Sequence variants of a minibinder against Bacteroidota arsenate reductase

Target, arsenate reductase: MEHKKKIEMELKFIYNSNQLKEREALAYIKSLDKHVINELDVHKMNITESQLADLARKLDVEVAGLLDEEKEYYQDNLKGKDLSENDILGIIASHPEVLKTPIVSSHESATFVGSSYDFNNIDLEFSSNKGELSNPDEKDN

Starting binder: SLTPEEKAIKHLEKAQSLLREEGDLSKALIFILRALLVIKAHGGSFESRKMLEDTFREFKEMAAQ

Predicted structure:
Amino acid sequence: MEHKKKIEMELKFIYNSNQLKEREALAYIKSLDKHVINELDVHKMNITESQLADLARKLDVEVAGLLDEEKEYYQDNLKGKDLSENDILGIIASHPEVLKTPIVSSHESATFVGSSYDFNNIDLEFSSNKGELSNPDEKDN
Amino acid sequence: SLTPEEKAIKHLEKAQSLLREEGDLSKALIFILRALLVIKAHGGSFESRKMLEDTFREFKEMAAQ
């Protein structure tokens, strides 16, 4: 009872290594946890349509939610088109740069990650006793 | 349907349960990040932003052990 269970963490980090912001986000996630982070670099490795469909389910989004609308490929080739879910899965598998990344995934759940700045902003904005994010009523009186 | 504030808090409640009751750091981080995403997209009250900070701090303390 009193002997503490060893805490284990295994995450899959899905990212595009061409993007400095995503490499920085990976470095940050690795610094938070002493456990294994399984890296999946879409620049170097294939993602199948089956894996993408599973990812959409874990993210709790429609398949269209996997697309990064800010990417040049999306703007040039996909914007305004009436695409089925199977079309979108095939497009992402063929052009993985259009997948919205980074993504952090466990066995049952996944979520999008912004940039390393998003993680840093949690730490910096909410640092205690610095007054940077204090209750306004408390601060001025 | 839930407001964005309610969604963020619900994610953080789940994250806290995962940390405190199950010790599931992987899944807890997922829910912390989901709450962050909601707060970034729609804004967060002082309550939800404070809860995010407290939950993330708890996560980091557990992960460092």

All structures and binding effects described here are computed predictions that only experiments could confirm.

Trial 1. The starting binder, the first template, received L29V and A64W. Leu29 in helix 2 grazed target Leu11 and Ile29, while Ala64 in helix 3 had no steady contact. The variant ranked worse and was dropped. It could not be placed reliably on the target, leaving the cause unclear.

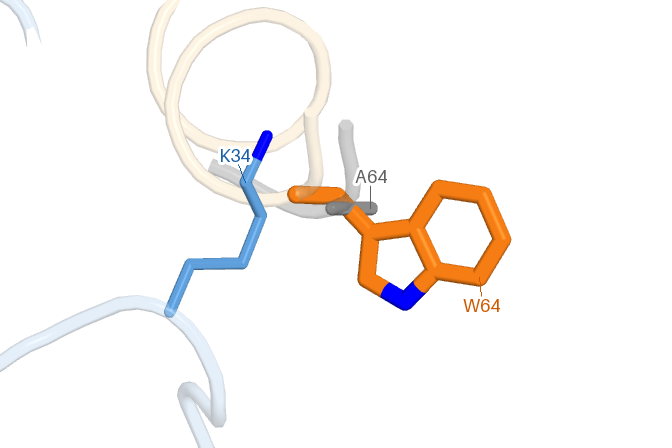
A64W beside target Lys34, with the old side chain gray, the new one orange and the target blue. Here and below, any dashes link polar atoms that lie close in one sampled model; the text follows the consensus of the predictions, so the two can differ.

Trial 2. L37S and E53D shortened Leu37 in helix 2, which lay against target Phe112, and Glu53 in helix 3, which met target Phe126. Predicted affinity was essentially unchanged, and the template was kept. Asp53 still reached Phe126, but Ser37 had no lasting partner, suggesting that the leucine's packing contributed little.

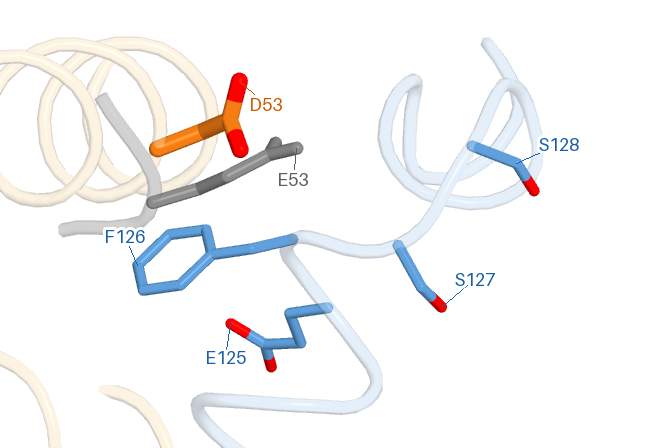
E53D with target Glu125, Phe126 and Ser127.

Trial 3. K27N replaced a helix 2 lysine that formed a salt bridge with target Glu108. Predicted affinity increased, and the variant became the template. Asn27 hydrogen-bonded to target Ser106 and Ser109, whose hydroxyls probably suited a short amide better than a long, flexible lysine.

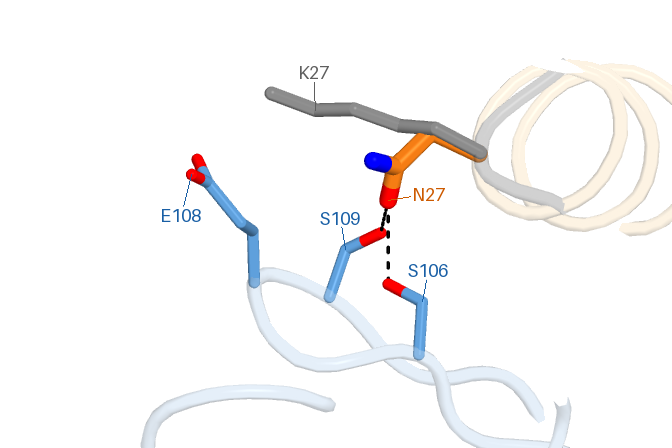
K27N with target Ser106, Glu108 and Ser109.

Trial 4. F46V removed a helix 3 ring that only brushed target Asn135. The ranking hardly moved, so Phe46 stayed. Val46 made no persistent contact, and the lost one was apparently dispensable.

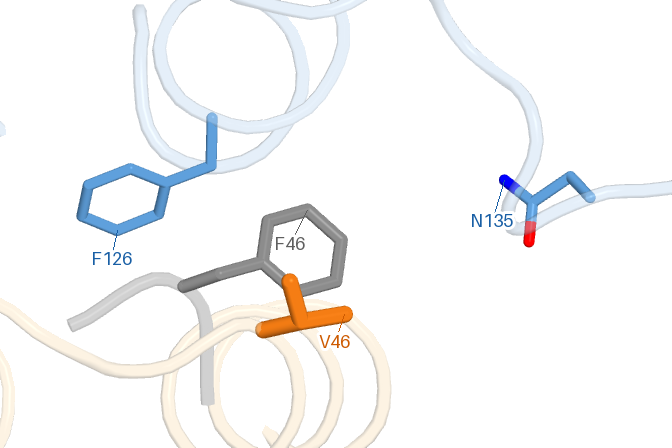
F46V with target Phe126 and Asn135.

Trial 5. E53R and A64G altered helix 3. In this template, Glu53 touched target Phe126 and hydrogen-bonded to the Ser127 backbone, while Ala64 skimmed target Asp33 and Lys34. The pair ranked better and was carried forward. Arg53 stayed against Phe126, Gly64 grazed Lys34, and binder Arg57 gained a salt bridge with target Asp123. Reversing the charge may have suited this acidic target helix, although neither mutation was tested alone.

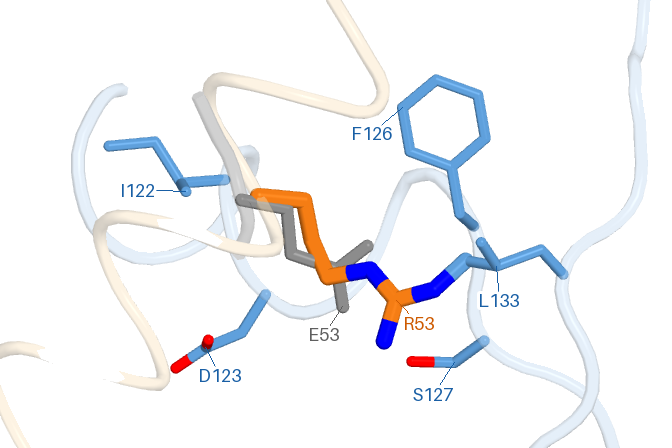
E53R with target Asp123, Phe126 and Ser127.

Trial 6. L37N put an amide in place of the leucine resting on target Phe112. By the model, this variant was more likely to bind, and it became the template. Asn37 hydrogen-bonded to target Thr111 and the Phe112 backbone, though binder Asn27 lost its bond to target Ser109. Because serine had brought no gain here, the amide's reach and geometry probably mattered more than polarity alone.

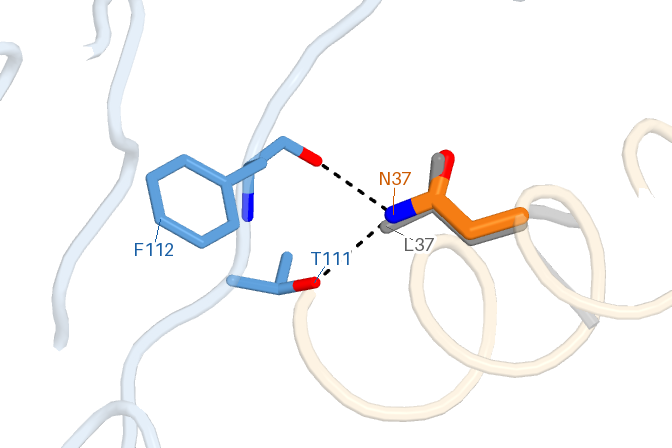
L37N with target Thr111 and Phe112.

Trial 7. I30H changed a helix 2 isoleucine nestled against target residues Val104 to Ser106 and Ser109 to Thr111. Predicted affinity decreased sharply, and Ile30 was retained. No dependable binding arrangement emerged, perhaps because a flat, polar ring fitted this patch poorly.

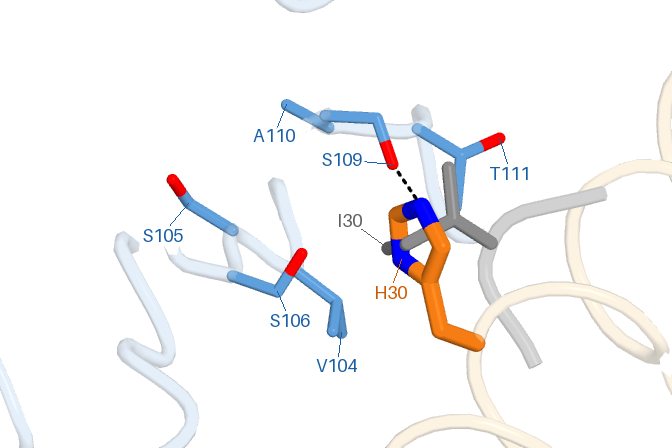
I30H with target Val104 to Ser106 and Ser109 to Thr111.

Trial 8. S26P was combined with R53K. Ser26 in helix 2 hydrogen-bonded to the target's Glu10 backbone and touched Leu11, while Arg53 lay on target Ile122 and Phe126. The variant ranked about level and was not adopted. Pro26 kept the Leu11 contact without the hydrogen bond, and Lys53 moved to target Asp123, so the serine's bond appeared nonessential.

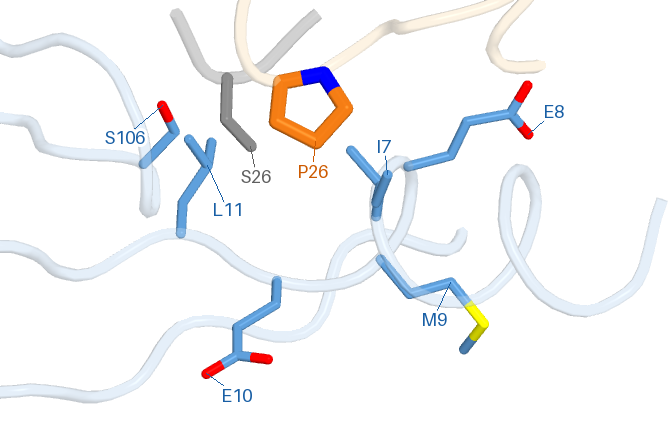
S26P with target Met9, Glu10 and Leu11.

Trial 9. I30N and F46N replaced Ile30, on the target's Val104 to Thr111 patch, and Phe46, by now against target Phe126. The pair was predicted to destabilize the complex and was discarded. Asn30 hydrogen-bonded to target Ser106, Ser109 and Thr111, but Asn46 lost contact and binder Asn37 lost its Thr111 bond. The new bonds may not have repaid the loss of nonpolar packing at one or both sites.

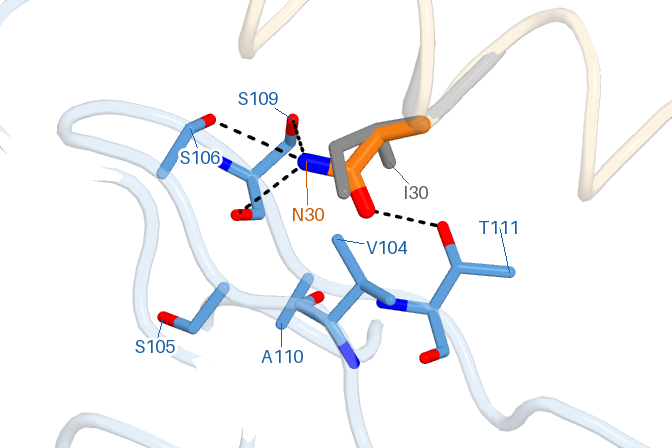
I30N with target Ser106, Ser109 and Thr111.

Trial 10. D24L changed a loop residue with no steady partner, and F59Q a helix 3 ring lying on target Met9 and Leu32. The variant ranked far worse, and the template stood. Its placement was uncertain. Losing hydrophobic cover over Met9 and Leu32 was a plausible cause, but the loop mutation could also have contributed.

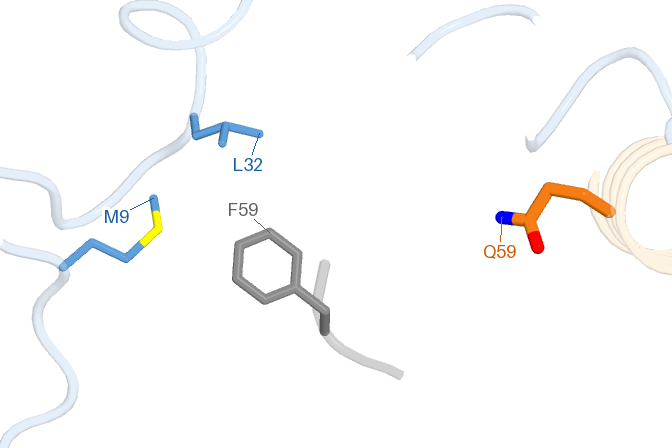
F59Q, overlaid on the template's pose, with target Met9 and Leu32.

Trial 11. K40R exchanged the helix 2 lysine that leaned on target Asp118 and formed a salt bridge with it. Predicted affinity barely changed, and Lys40 remained. Arg40 preserved the bridge, suggesting that either positive side chain served.

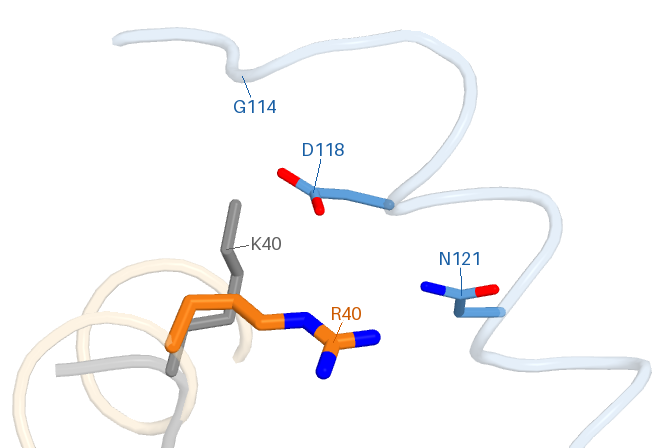
K40R with target Gly114, Asp118 and Asn121.

Trial 12. K50L replaced a helix 3 lysine that touched target Phe126. The variant was about as likely to bind, by the model, and was set aside. Leu50 reached both Phe126 and target Leu133, but the wider contact brought no evident benefit.

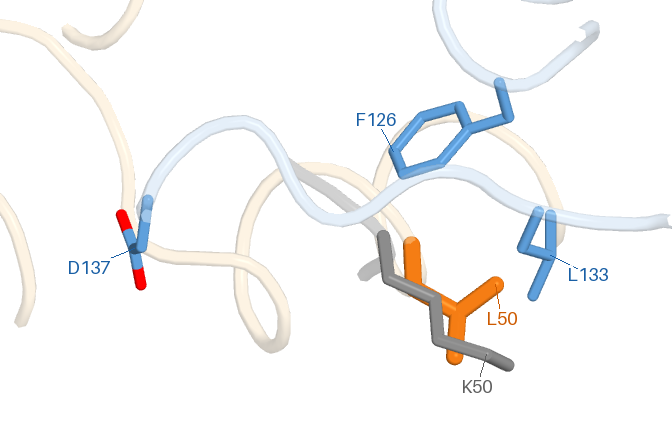
K50L with target Phe126, Leu133 and Asp137.

Trial 13. L33R and R34K altered neighbors in helix 2. Leu33 contacted target Thr111 and Phe119, while Arg34 touched Thr111 and hydrogen-bonded to the backbones of target Lys58 and Ala110. Predicted affinity decreased greatly, and neither mutation was kept. Arg33 lay against target Thr111, Val113 and Phe119, and Lys34 retained only the Ala110 bond. A charge in nonpolar surroundings, the loss of arginine's bridging bonds, or both could have been responsible.

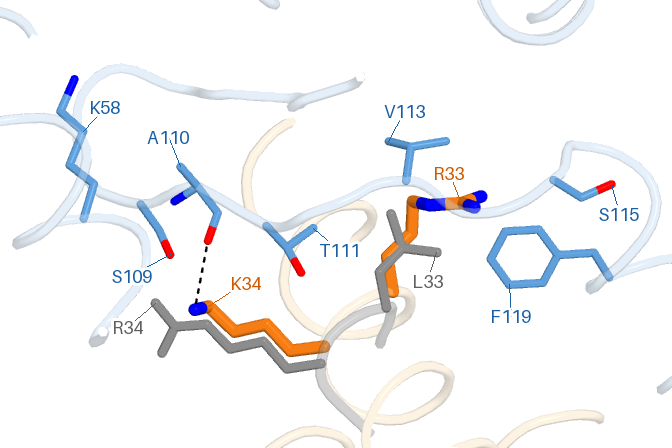
L33R and R34K with target Lys58, Ala110, Thr111, Val113 and Phe119.

Trial 14. G23W added a large ring at a loop position lacking steady target contact. The ranking was similar, and the template was unchanged. Trp23 found no stable partner either, consistent with a position outside the interface.

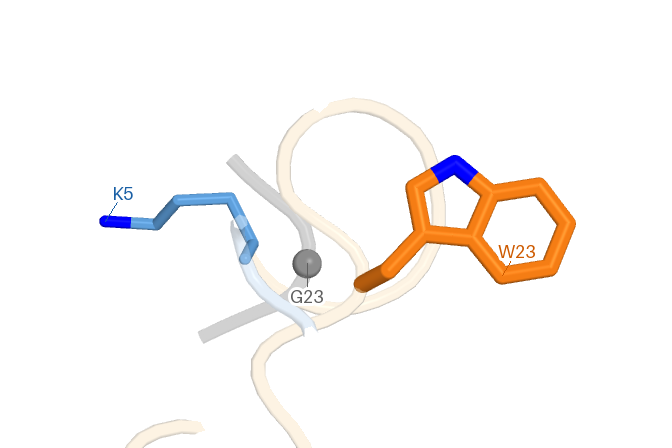
G23W with target Lys5.

Trial 15. I30F enlarged the residue on the target's Val104 to Thr111 patch, and R53K replaced the arginine on target Ile122 and Phe126. The variant ranked far worse and was dropped. The binder shifted, with Phe30 touching only target Ser109 to Thr111 and Lys53 meeting target Glu125 and Phe126. Since R53K had been tolerated in trial 8, the ring's bulk was the likelier cause.

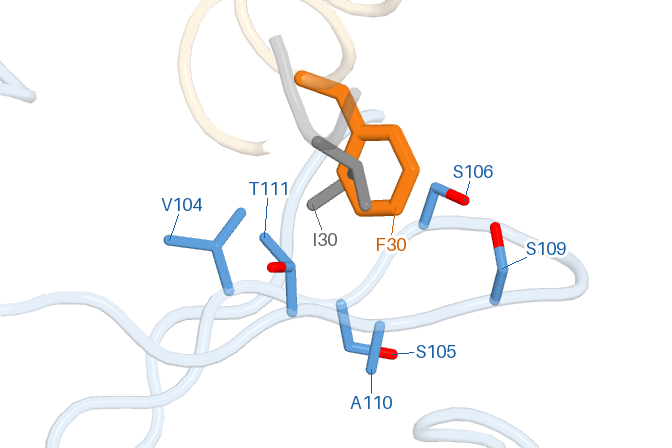
I30F with target Val104 to Ser106 and Ser109 to Thr111.

Trial 16. G23Q and I30K changed the unengaged loop glycine and the same closely packed isoleucine. By the model, binding became much less likely, so the template stayed. No reliable complex was obtained. As position 23 had accepted tryptophan, placing a charge at position 30 was probably the main cost.

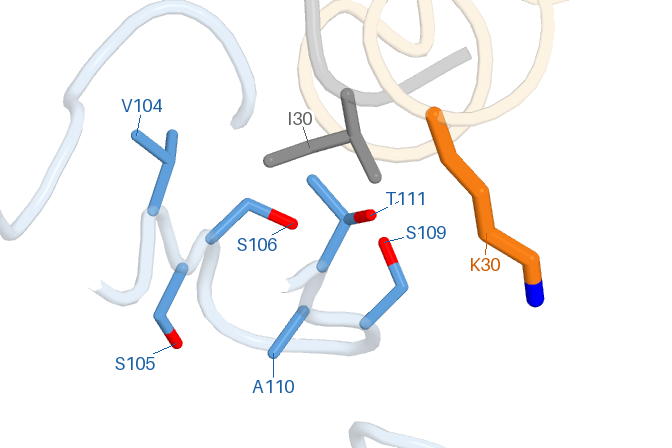
I30K with target Val104 to Ser106 and Ser109 to Thr111.

Trial 17. L33F enlarged the leucine touching target Thr111 and Phe119. Predicted affinity held about steady, and Leu33 was retained. Phe33 additionally reached target Ile29 and Val113, while binder Phe59 lost contact with target Leu32. The site seemed to accommodate a larger hydrophobic group without net gain.

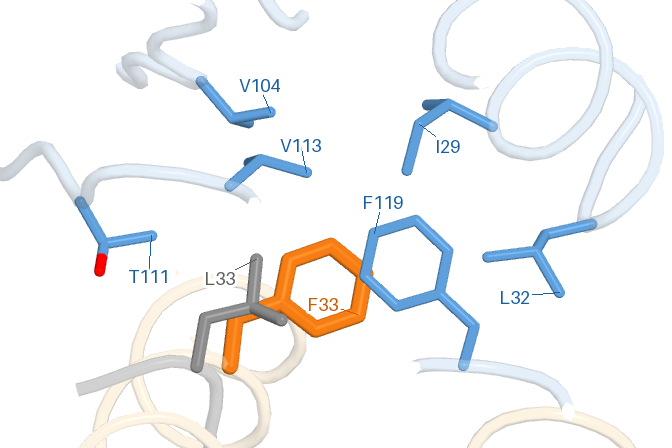
L33F with target Ile29, Thr111, Val113 and Phe119.

Trial 18. E22D shortened a helix 1 residue with no steady contact, and R53F replaced the arginine on target Ile122 and Phe126. The pair was predicted to stabilize the complex and was adopted. Phe53 covered target Ile122, Asp123 and Phe126, whereas Asp22 merely brushed target Lys5. Binder Asn27 regained its bond to target Ser109, although binder Asp24 came near the like-charged target Glu108. Aromatic packing offered a plausible explanation, but the two mutations were not separated.

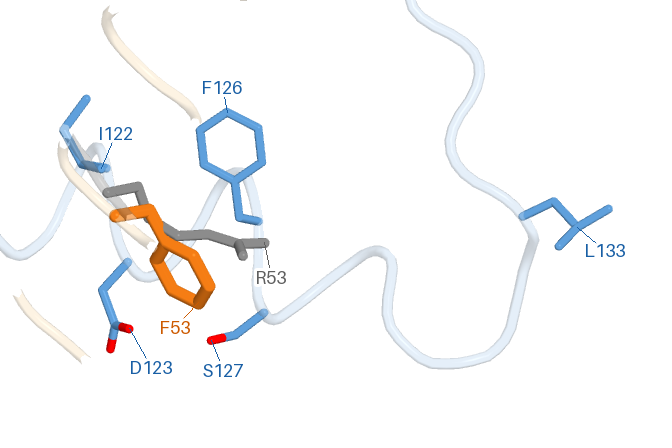
R53F with target Ile122, Asp123 and Phe126.

The trial 18 variant was the best overall. It carried E22D, K27N, L37N, E53F and A64G relative to the starting binder, ranked far better than it, and had a confidently predicted interface.

Final binder: SLTPEEKAIKHLEKAQSLLREDGDLSNALIFILRALNVIKAHGGSFESRKMLFDTFREFKEMAGQ

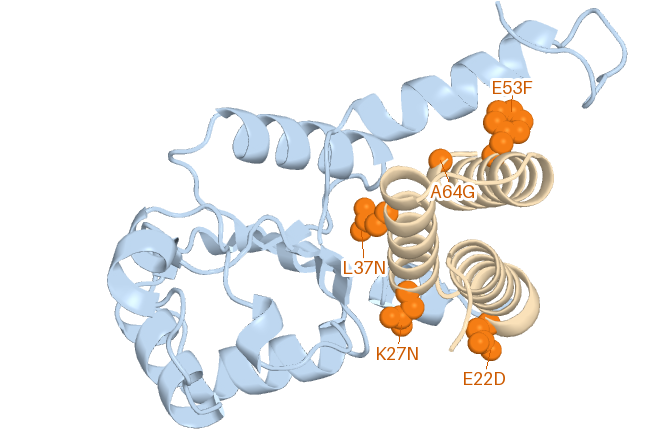
The final complex, with the target pale blue, the binder pale orange and side chains that differ from the start as orange spheres.

Overall, the predictions favored a binder that engaged through helices 2 and 3. Helix 2 did best with isoleucine at position 30, against the target segment from Ser105 to Thr111, and leucine or phenylalanine at 33, against target Phe119. Polar groups surrounded this center: asparagine at 27 for the target's loop serines, asparagine at 37 for its Thr111 and Phe112, arginine at 34 for its Lys58 and Ala110 backbones, and a positive side chain at 40 for its Asp118.

On helix 3, the favored design used aromatic rings, with Phe53 on target Ile122 and Phe126, Phe56 on target Leu32 and Phe119, and Phe59 on target Met9. Single mutations at binder positions 23, 46 and 50 made little predicted difference. The predictions argued most consistently against polar, charged or aromatic replacements for binder Ile30, even one that added hydrogen bonds. They also disfavored L33R with R34K, D24L with F59Q, and L29V with A64W, each tested only as a pair.